Researcher: The target is a CoA-binding protein from Veillonella montpellierensis: MTIEEALKKDVVWAVLGATPKENKFGFKLYKRLKSYGYEVYPVNPNAEQVDGDICYSTLTDIPKVVDIVNVVVPEQVGVAAMSECEKLGISTVWLQPGADTDAVINAAKERNINVIIDCVLVQLP

The starting binder is a nanobody, numbered sequentially along its chain: QVKLEESGGGLVQAGGSLRLSCAASGRTSSFPFMGWFRQTPGKERELVAAISLSNGRPHYADSVKGRFTISRDNAKSTVYLQMNSLKPEDTAVYYCAAIEDWATDDYWGPGTQVTVSS

Predicted starting complex, target first:
């Protein structure tokens, strides 16, 4: 899946690392996708809501089929998420700046998960 | 505590160049990401450029691609923004930011003014 295909309006997103803290990158990413009209679900085990929306503890808890996971979490969490993506049949991840370590990229590639390395805030100004 | 300090701002004519520096001081830590944001009065801060500190991969806003270059010197805990072919619309306060942990607070500098005259 290319960046162009990922940005089609019928694509369903999750933001792994979304947060209710408005000054944080994870909030800005979630809100930007939502403001452009994407179907997007926030995932953070430490939050009940993000931008007034129900926040899910895990990718598995999302009640919809997710096409792309936007990854904005520490390396260890990012690596673990690749196993969860594999189990759920999520075959594309979008690694934000700083989440794109070799360990996360390799964990995705080992599981035949397509990796996009880019920034949503750049692509959706 | 980590402290960010910007320098290199100032007044420059359109078509000119400036180089911003952001020095991090305090405990030595490995930030996943550092970047430059800018803000004009009455608007939200916008991302200008970001760099992944693990691999040096840069990211740029479309409005600055080909004109601005972000770089790092990990030994000095410093990130640079080379701004070439400056335009009046680049006039803003430029803020350096660093993320230590996705779950904790971000660090911001006090900002440096860049003014581009026609």
């Amino acid at each position: 899946m290319t960046i162009e295909e990922a940005l089609k309006k019928d694509v369903v997103w999750a933001v792994l690392g979304a947060t209710p803290k408005e000054n944080k990158f994870g909030f800005k990413l979630y809100k930007r996708l939502k403001s452009y009209g994407y179907e997007v679900y926030p995932v953070n085990p430490n939050a009940e809501q993000v931008d007034g929306d129900i926040c899910y503890s895990t990718l598995t808890d999302i009640p919809k089929v997710v096409d792309i996971v936007n990854v904005v979490v520490p390396e260890q969490v990012g690596v673990a998420a690749m196993s969860e993506c594999e189990k759920l049949g999520i075959s594309t991840v979008w690694l934000q700046p700083g989440a794109d370590t070799d360990a996360v990229i390799n964990a995705a590639k080992e599981r035949n998960i397509n990796v996009i390395i880019d920034c949503v805030l750049v692509q959706l100004p | 505590q980590v402290k960010l300090e910007e320098s290199g701002g100032g007044l420059v004519q359109a078509g000119g160049s400036l180089r911003l520096s952001c020095a991090a001081s305090g405990r030595t830590s490995s930030f996943p990401f550092m970047g430059w944001f800018r803000q004009t009065p009455g608007k939200e801060r916008e991302l200008v450029a970001a760099i992944s500190l693990s691999n040096g991969r840069p990211h740029y806003a479309d409005s600055v691609k080909g004109r601005f270059t972000i770089s790092r010197d990990n030994a000095k805990s410093t990130v640079y923004l080379q701004m070439n072919s400056l335009k009046p619309e680049d006039t803003a306060v430029y803020y350096c930011a660093a993320i230590e942990d996705w779950a904790t607070d971000d660090y911001w500098g006090p900002g440096t003014q860049v003014t581009v005259s026609s």

Where do they meet?

Modeller: Mostly on target loops. The binder's CDR2 lies against target P97, G98, D100 and I117, while CDR3 covers target K24, F25 and V72 to P74. CDR1 reaches target F25, P97 and G98. All structures and outcomes here are computed predictions, judged at the interface, rather than measurements. Each step mutates the template, the best design so far.

Researcher: Give me a call on P32->I: keep, cut, or indifferent?

Modeller: Indifferent; predicted binding is flat, so the template stays. Proline and isoleucine at this CDR1 position both rest against target G98, which has no side chain to engage.

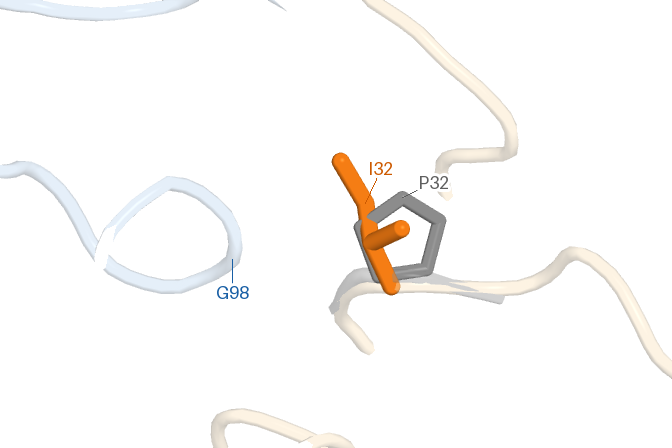
P32->I beside target G98, with the old side chain gray, the new one orange and target residues blue. Each close-up shows one of several predicted models, with close polar atoms joined by dashes; the discussion ignores those that don't recur across predictions.

Researcher: Would F33->M be preferred over the template?

Modeller: Yes, it is predicted to bind better and becomes the template. This CDR1 residue touches target F25 and P97 before and after. Flexible methionine may fit between those hydrophobic rings more comfortably than rigid phenylalanine.

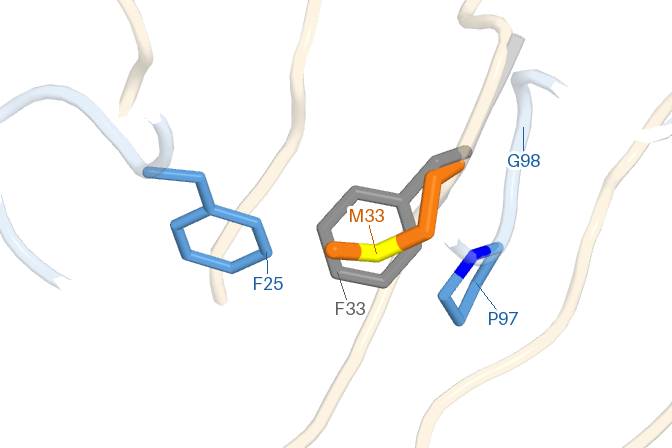
F33->M with target F25, P97 and G98.

Researcher: Is R57->W harmful or helpful?

Modeller: Harmful, by the prediction, so arginine stays. In CDR2 it forms a salt bridge with target D100 and leans on target I117, whereas tryptophan finds no lasting partner. Binder S52 and S54 gain contacts and A50 loses one, but the missing charge pair is the likelier cause.

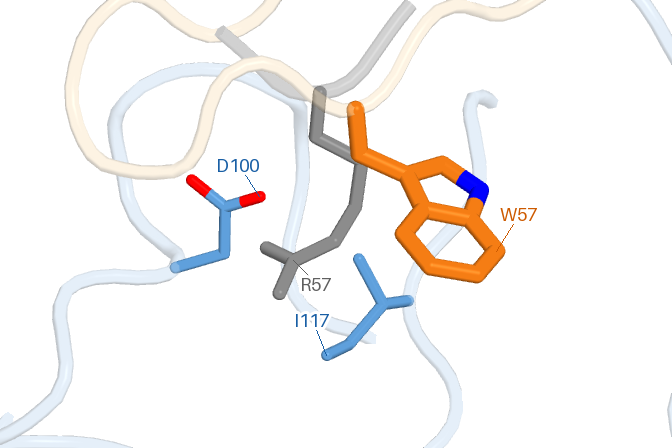
R57->W with target D100 and I117.

Researcher: Does T104->L weaken or strengthen the binder's grip?

Modeller: Neither; the modelled grip is essentially unchanged, and threonine stays. This CDR3 residue hydrogen-bonds to target K24 through its backbone, which leucine does too. Binder S52 loses its bond to target G98 without evident cost.

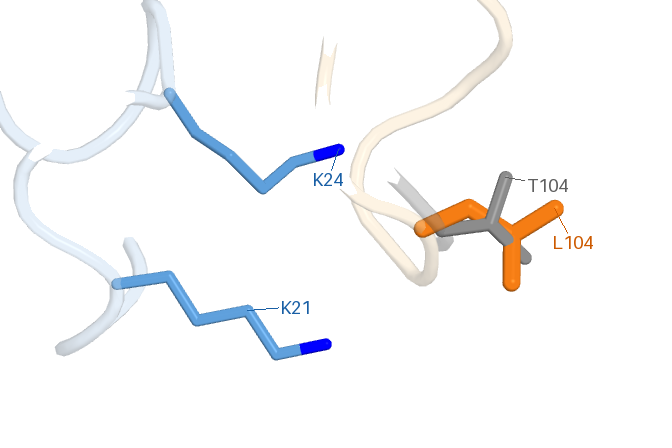
T104->L near target K21 and K24.

Researcher: Would you keep N55->D or drop it?

Modeller: Drop it; predicted binding suffers badly. This CDR2 asparagine hydrogen-bonds to target D100, backbone included, while the variant cannot be placed reliably. Aspartate lacks the amide's hydrogen-bond donor and probably repels that acidic partner.

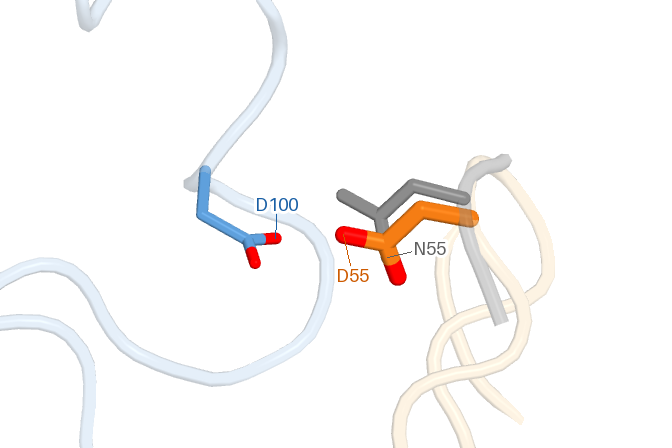
N55->D beside target D100.

Researcher: What happens to binding with A50->G?

Modeller: It is predicted to fall sharply, so alanine stays. In the template this CDR2 residue touches target P97; with glycine, no dependable complex emerges. Removing the methyl group may leave a gap or loosen the backbone supporting the loop.

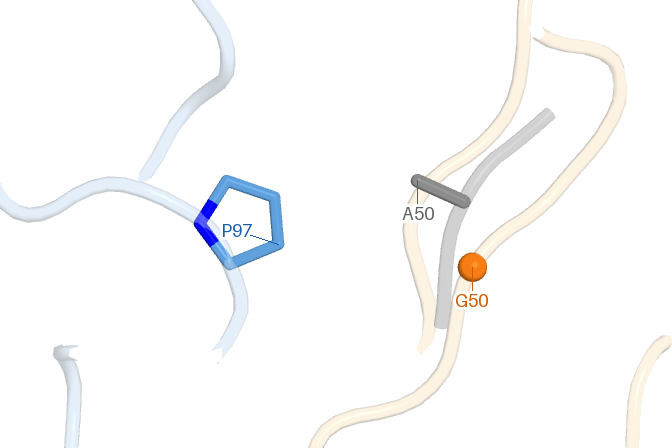
A50->G beside target P97.

Researcher: Your call on S52->Y: keep, cut, or indifferent?

Modeller: Cut; computed binding worsens greatly. This CDR2 serine hydrogen-bonds to target D100 and the backbone of target G98. The variant's placement is uncertain, but a tyrosine ring probably has no room where that short side chain fits.

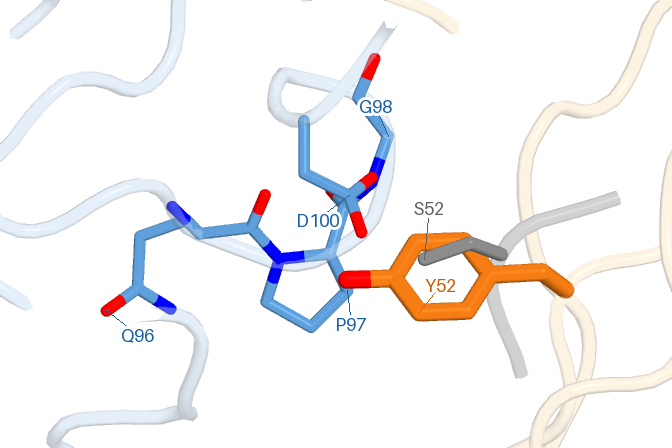
S52->Y among target Q96, P97, G98 and D100.

Researcher: Would A50->H + S54->E + D105->N be preferred over the template?

Modeller: No, the template is predicted to bind far better and stays. Binder A50 sits against target P97, while S54 in CDR2 only grazes target T101, and D105 in CDR3 brushes target K21 and K24. The variant has no convincing arrangement. Histidine could crowd the interface, or glutamate repel target D100, but this step cannot separate the mutations.

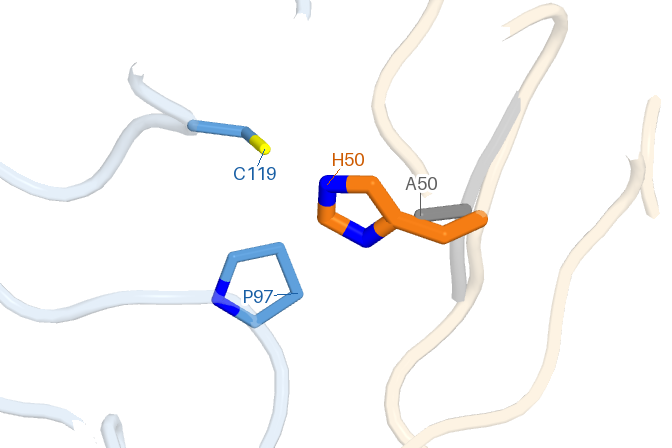
A50->H, laid onto the earlier design's pose, with target P97 and C119.

Researcher: Is R57->Y + D101->G + A103->T harmful or helpful?

Modeller: Very harmful in the prediction, so none carries forward. Tyrosine cannot reproduce arginine's salt bridge to target D100. In CDR3, D101 bonds through its backbone to target K24, and A103 skims target K21 and K24. Without a trustworthy structure for the variant, the lost charge is only one suspect; glycine could also loosen CDR3.

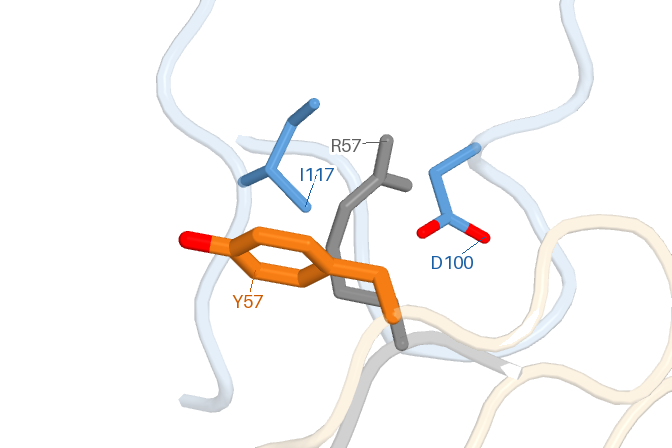
R57->Y with target D100 and I117.

Researcher: Does D106->W weaken or strengthen the grip?

Modeller: It greatly weakens the predicted grip, and the template stands. This CDR3 aspartate lies against target K24, forms a salt bridge with it and hydrogen-bonds to the backbone of target F25. The variant finds no settled position, perhaps because tryptophan gives up those bonds and is too bulky to make substitutes.

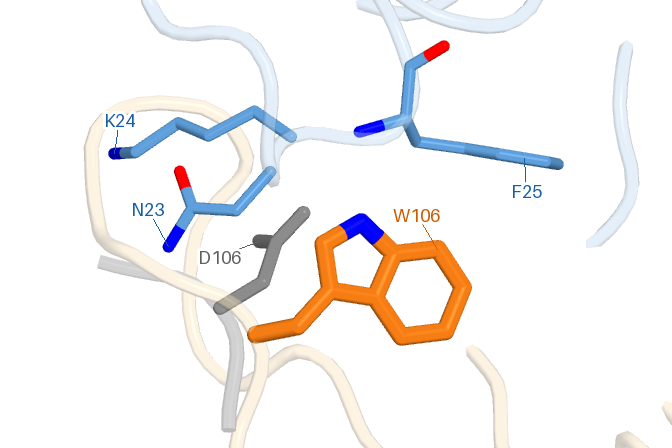
D106->W with target N23, K24 and F25.

Researcher: Would you keep N55->S or drop it?

Modeller: Keep it as the new template; predicted binding improves. Serine still hydrogen-bonds to target D100, though no longer to its backbone. Binder S52 now touches target P97, binder A50 loses that contact, and binder S54 settles against target G98, bonding to its backbone. A smaller neutral donor may let CDR2 sit more snugly.

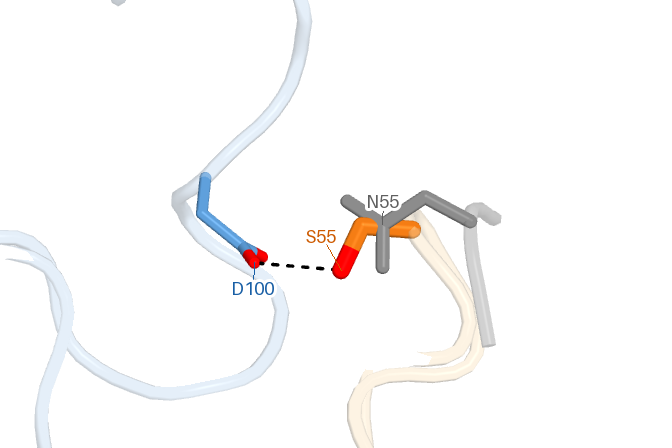
N55->S beside target D100.

Researcher: What happens to binding with W102->F?

Modeller: It is expected to go up, and the mutation joins the template. Both rings cover target V72, V73, P74 and G98 from CDR3, but the backbone of F102 also bonds to target K24. The smaller ring may suit this nonpolar patch while positioning the loop better.

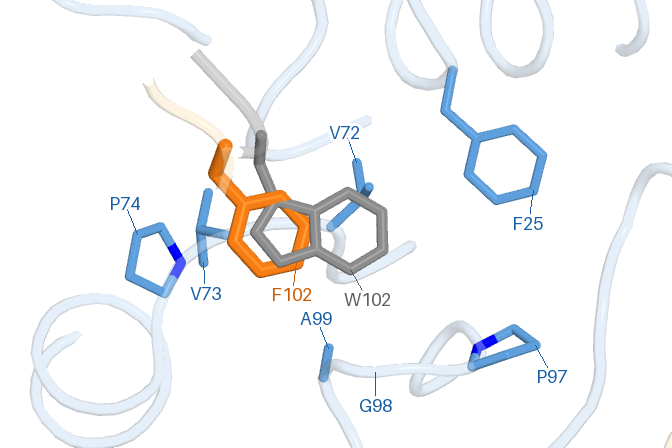
W102->F with target F25, V72 to P74 and P97 to A99.

Researcher: Give me a call on I99->V: keep, cut, or indifferent?

Modeller: Indifferent; computed binding is flat, so isoleucine remains. Either branched side chain in this CDR3 position meets target F25, suggesting that the extra carbon adds little.

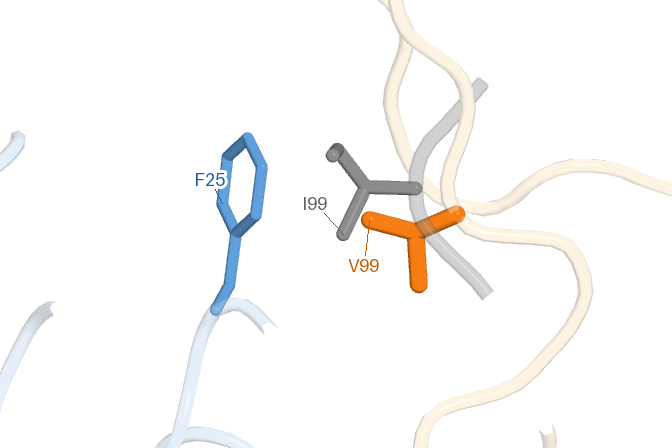
I99->V beside target F25.

Researcher: Would S52->E + R57->D + F102->L be preferred over the template?

Modeller: No, the template binds far better in the prediction and is retained. Binder S52 and R57 both bond to target D100, and binder F102 covers the patch around target V72. The variant cannot be positioned with confidence. The new acids probably repel that aspartate, and leucine may fill the patch poorly, but their shares are unknown.

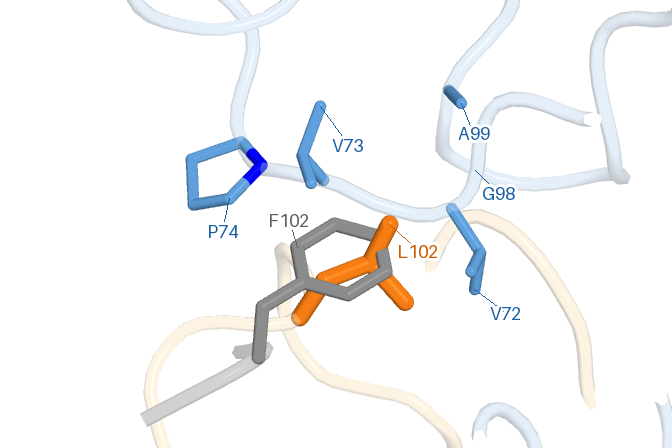
F102->L with target V72, V73, P74, G98 and A99.

Researcher: Is P32->I harmful or helpful on the current template?

Modeller: Neither, by the prediction, so proline stays. Both residues again touch target G98. Binder F102 loses its contacts with target K24 and P74, and binder D106 its bond to target F25; the contacts don't explain why this costs nothing evident.

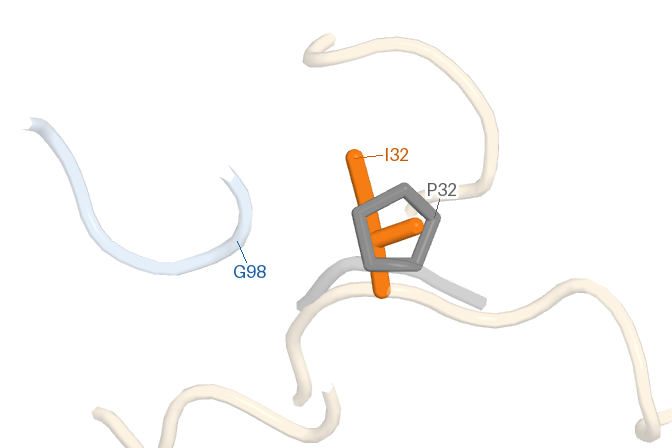
P32->I beside target G98.

Researcher: Does P32->I + P58->A + D106->M weaken or strengthen the grip?

Modeller: It strengthens the predicted grip, and all three carry forward. Binder I32 still meets target G98, and CDR2 position 58 has no persistent contact either way. Where D106 touches target K24 and bonds to target F25, M106 lies against target F25 and K28 and makes a backbone-to-backbone hydrogen bond with target N23.

Binder A103 gains a backbone bond to target K24 as F102 and T104 lose theirs. Binder F102 also trades target P74 for F25, and framework E46 reaches target P125. Methionine's flexible, nonpolar chain is a plausible contributor, but no variant isolates it.

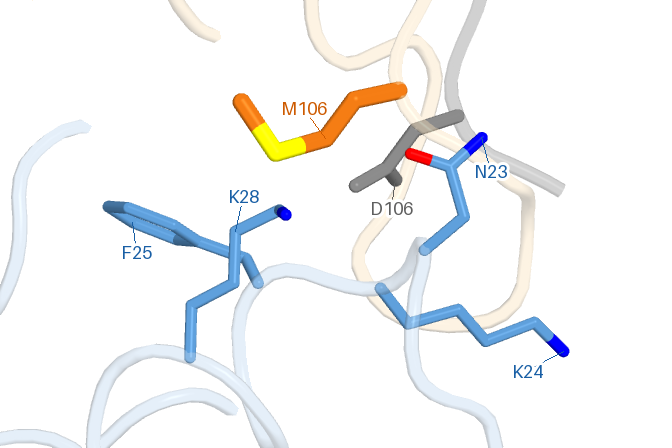
D106->M with target N23, K24, F25 and K28.

Researcher: Which design comes out best overall?

Modeller: The one carrying P32->I + F33->M + N55->S + P58->A + W102->F + D106->M. It is predicted to bind far better than the start, with a confidently modelled interface: QVKLEESGGGLVQAGGSLRLSCAASGRTSSFIMMGWFRQTPGKERELVAAISLSSGRAHYADSVKGRFTISRDNAKSTVYLQMNSLKPEDTAVYYCAAIEDFATDMYWGPGTQVTVSS

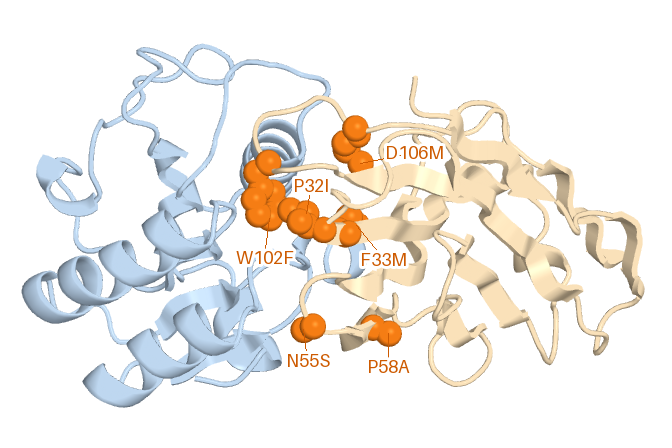
The whole final complex, target pale blue and binder pale orange, with side chains that differ from the start as orange spheres.

Researcher: What does this target want from a binder?

Modeller: Around target G98 and D100, the predictions favor small neutral hydrogen-bond donors at binder 52 and 55, arginine at 57, and alanine kept at 50. Against the nonpolar surface of target F25, V72, V73 and P97, they favor methionine at binder 33 and phenylalanine at 102. Methionine at 106 also fits, though its support comes only from a combination. Binder 32, 99 and 104 tolerate the aliphatic swaps tried, without gain on their own.

The predictions argue against acids facing target D100, glycine at binder 50, and large aromatic rings at binder 52, 57 or 106.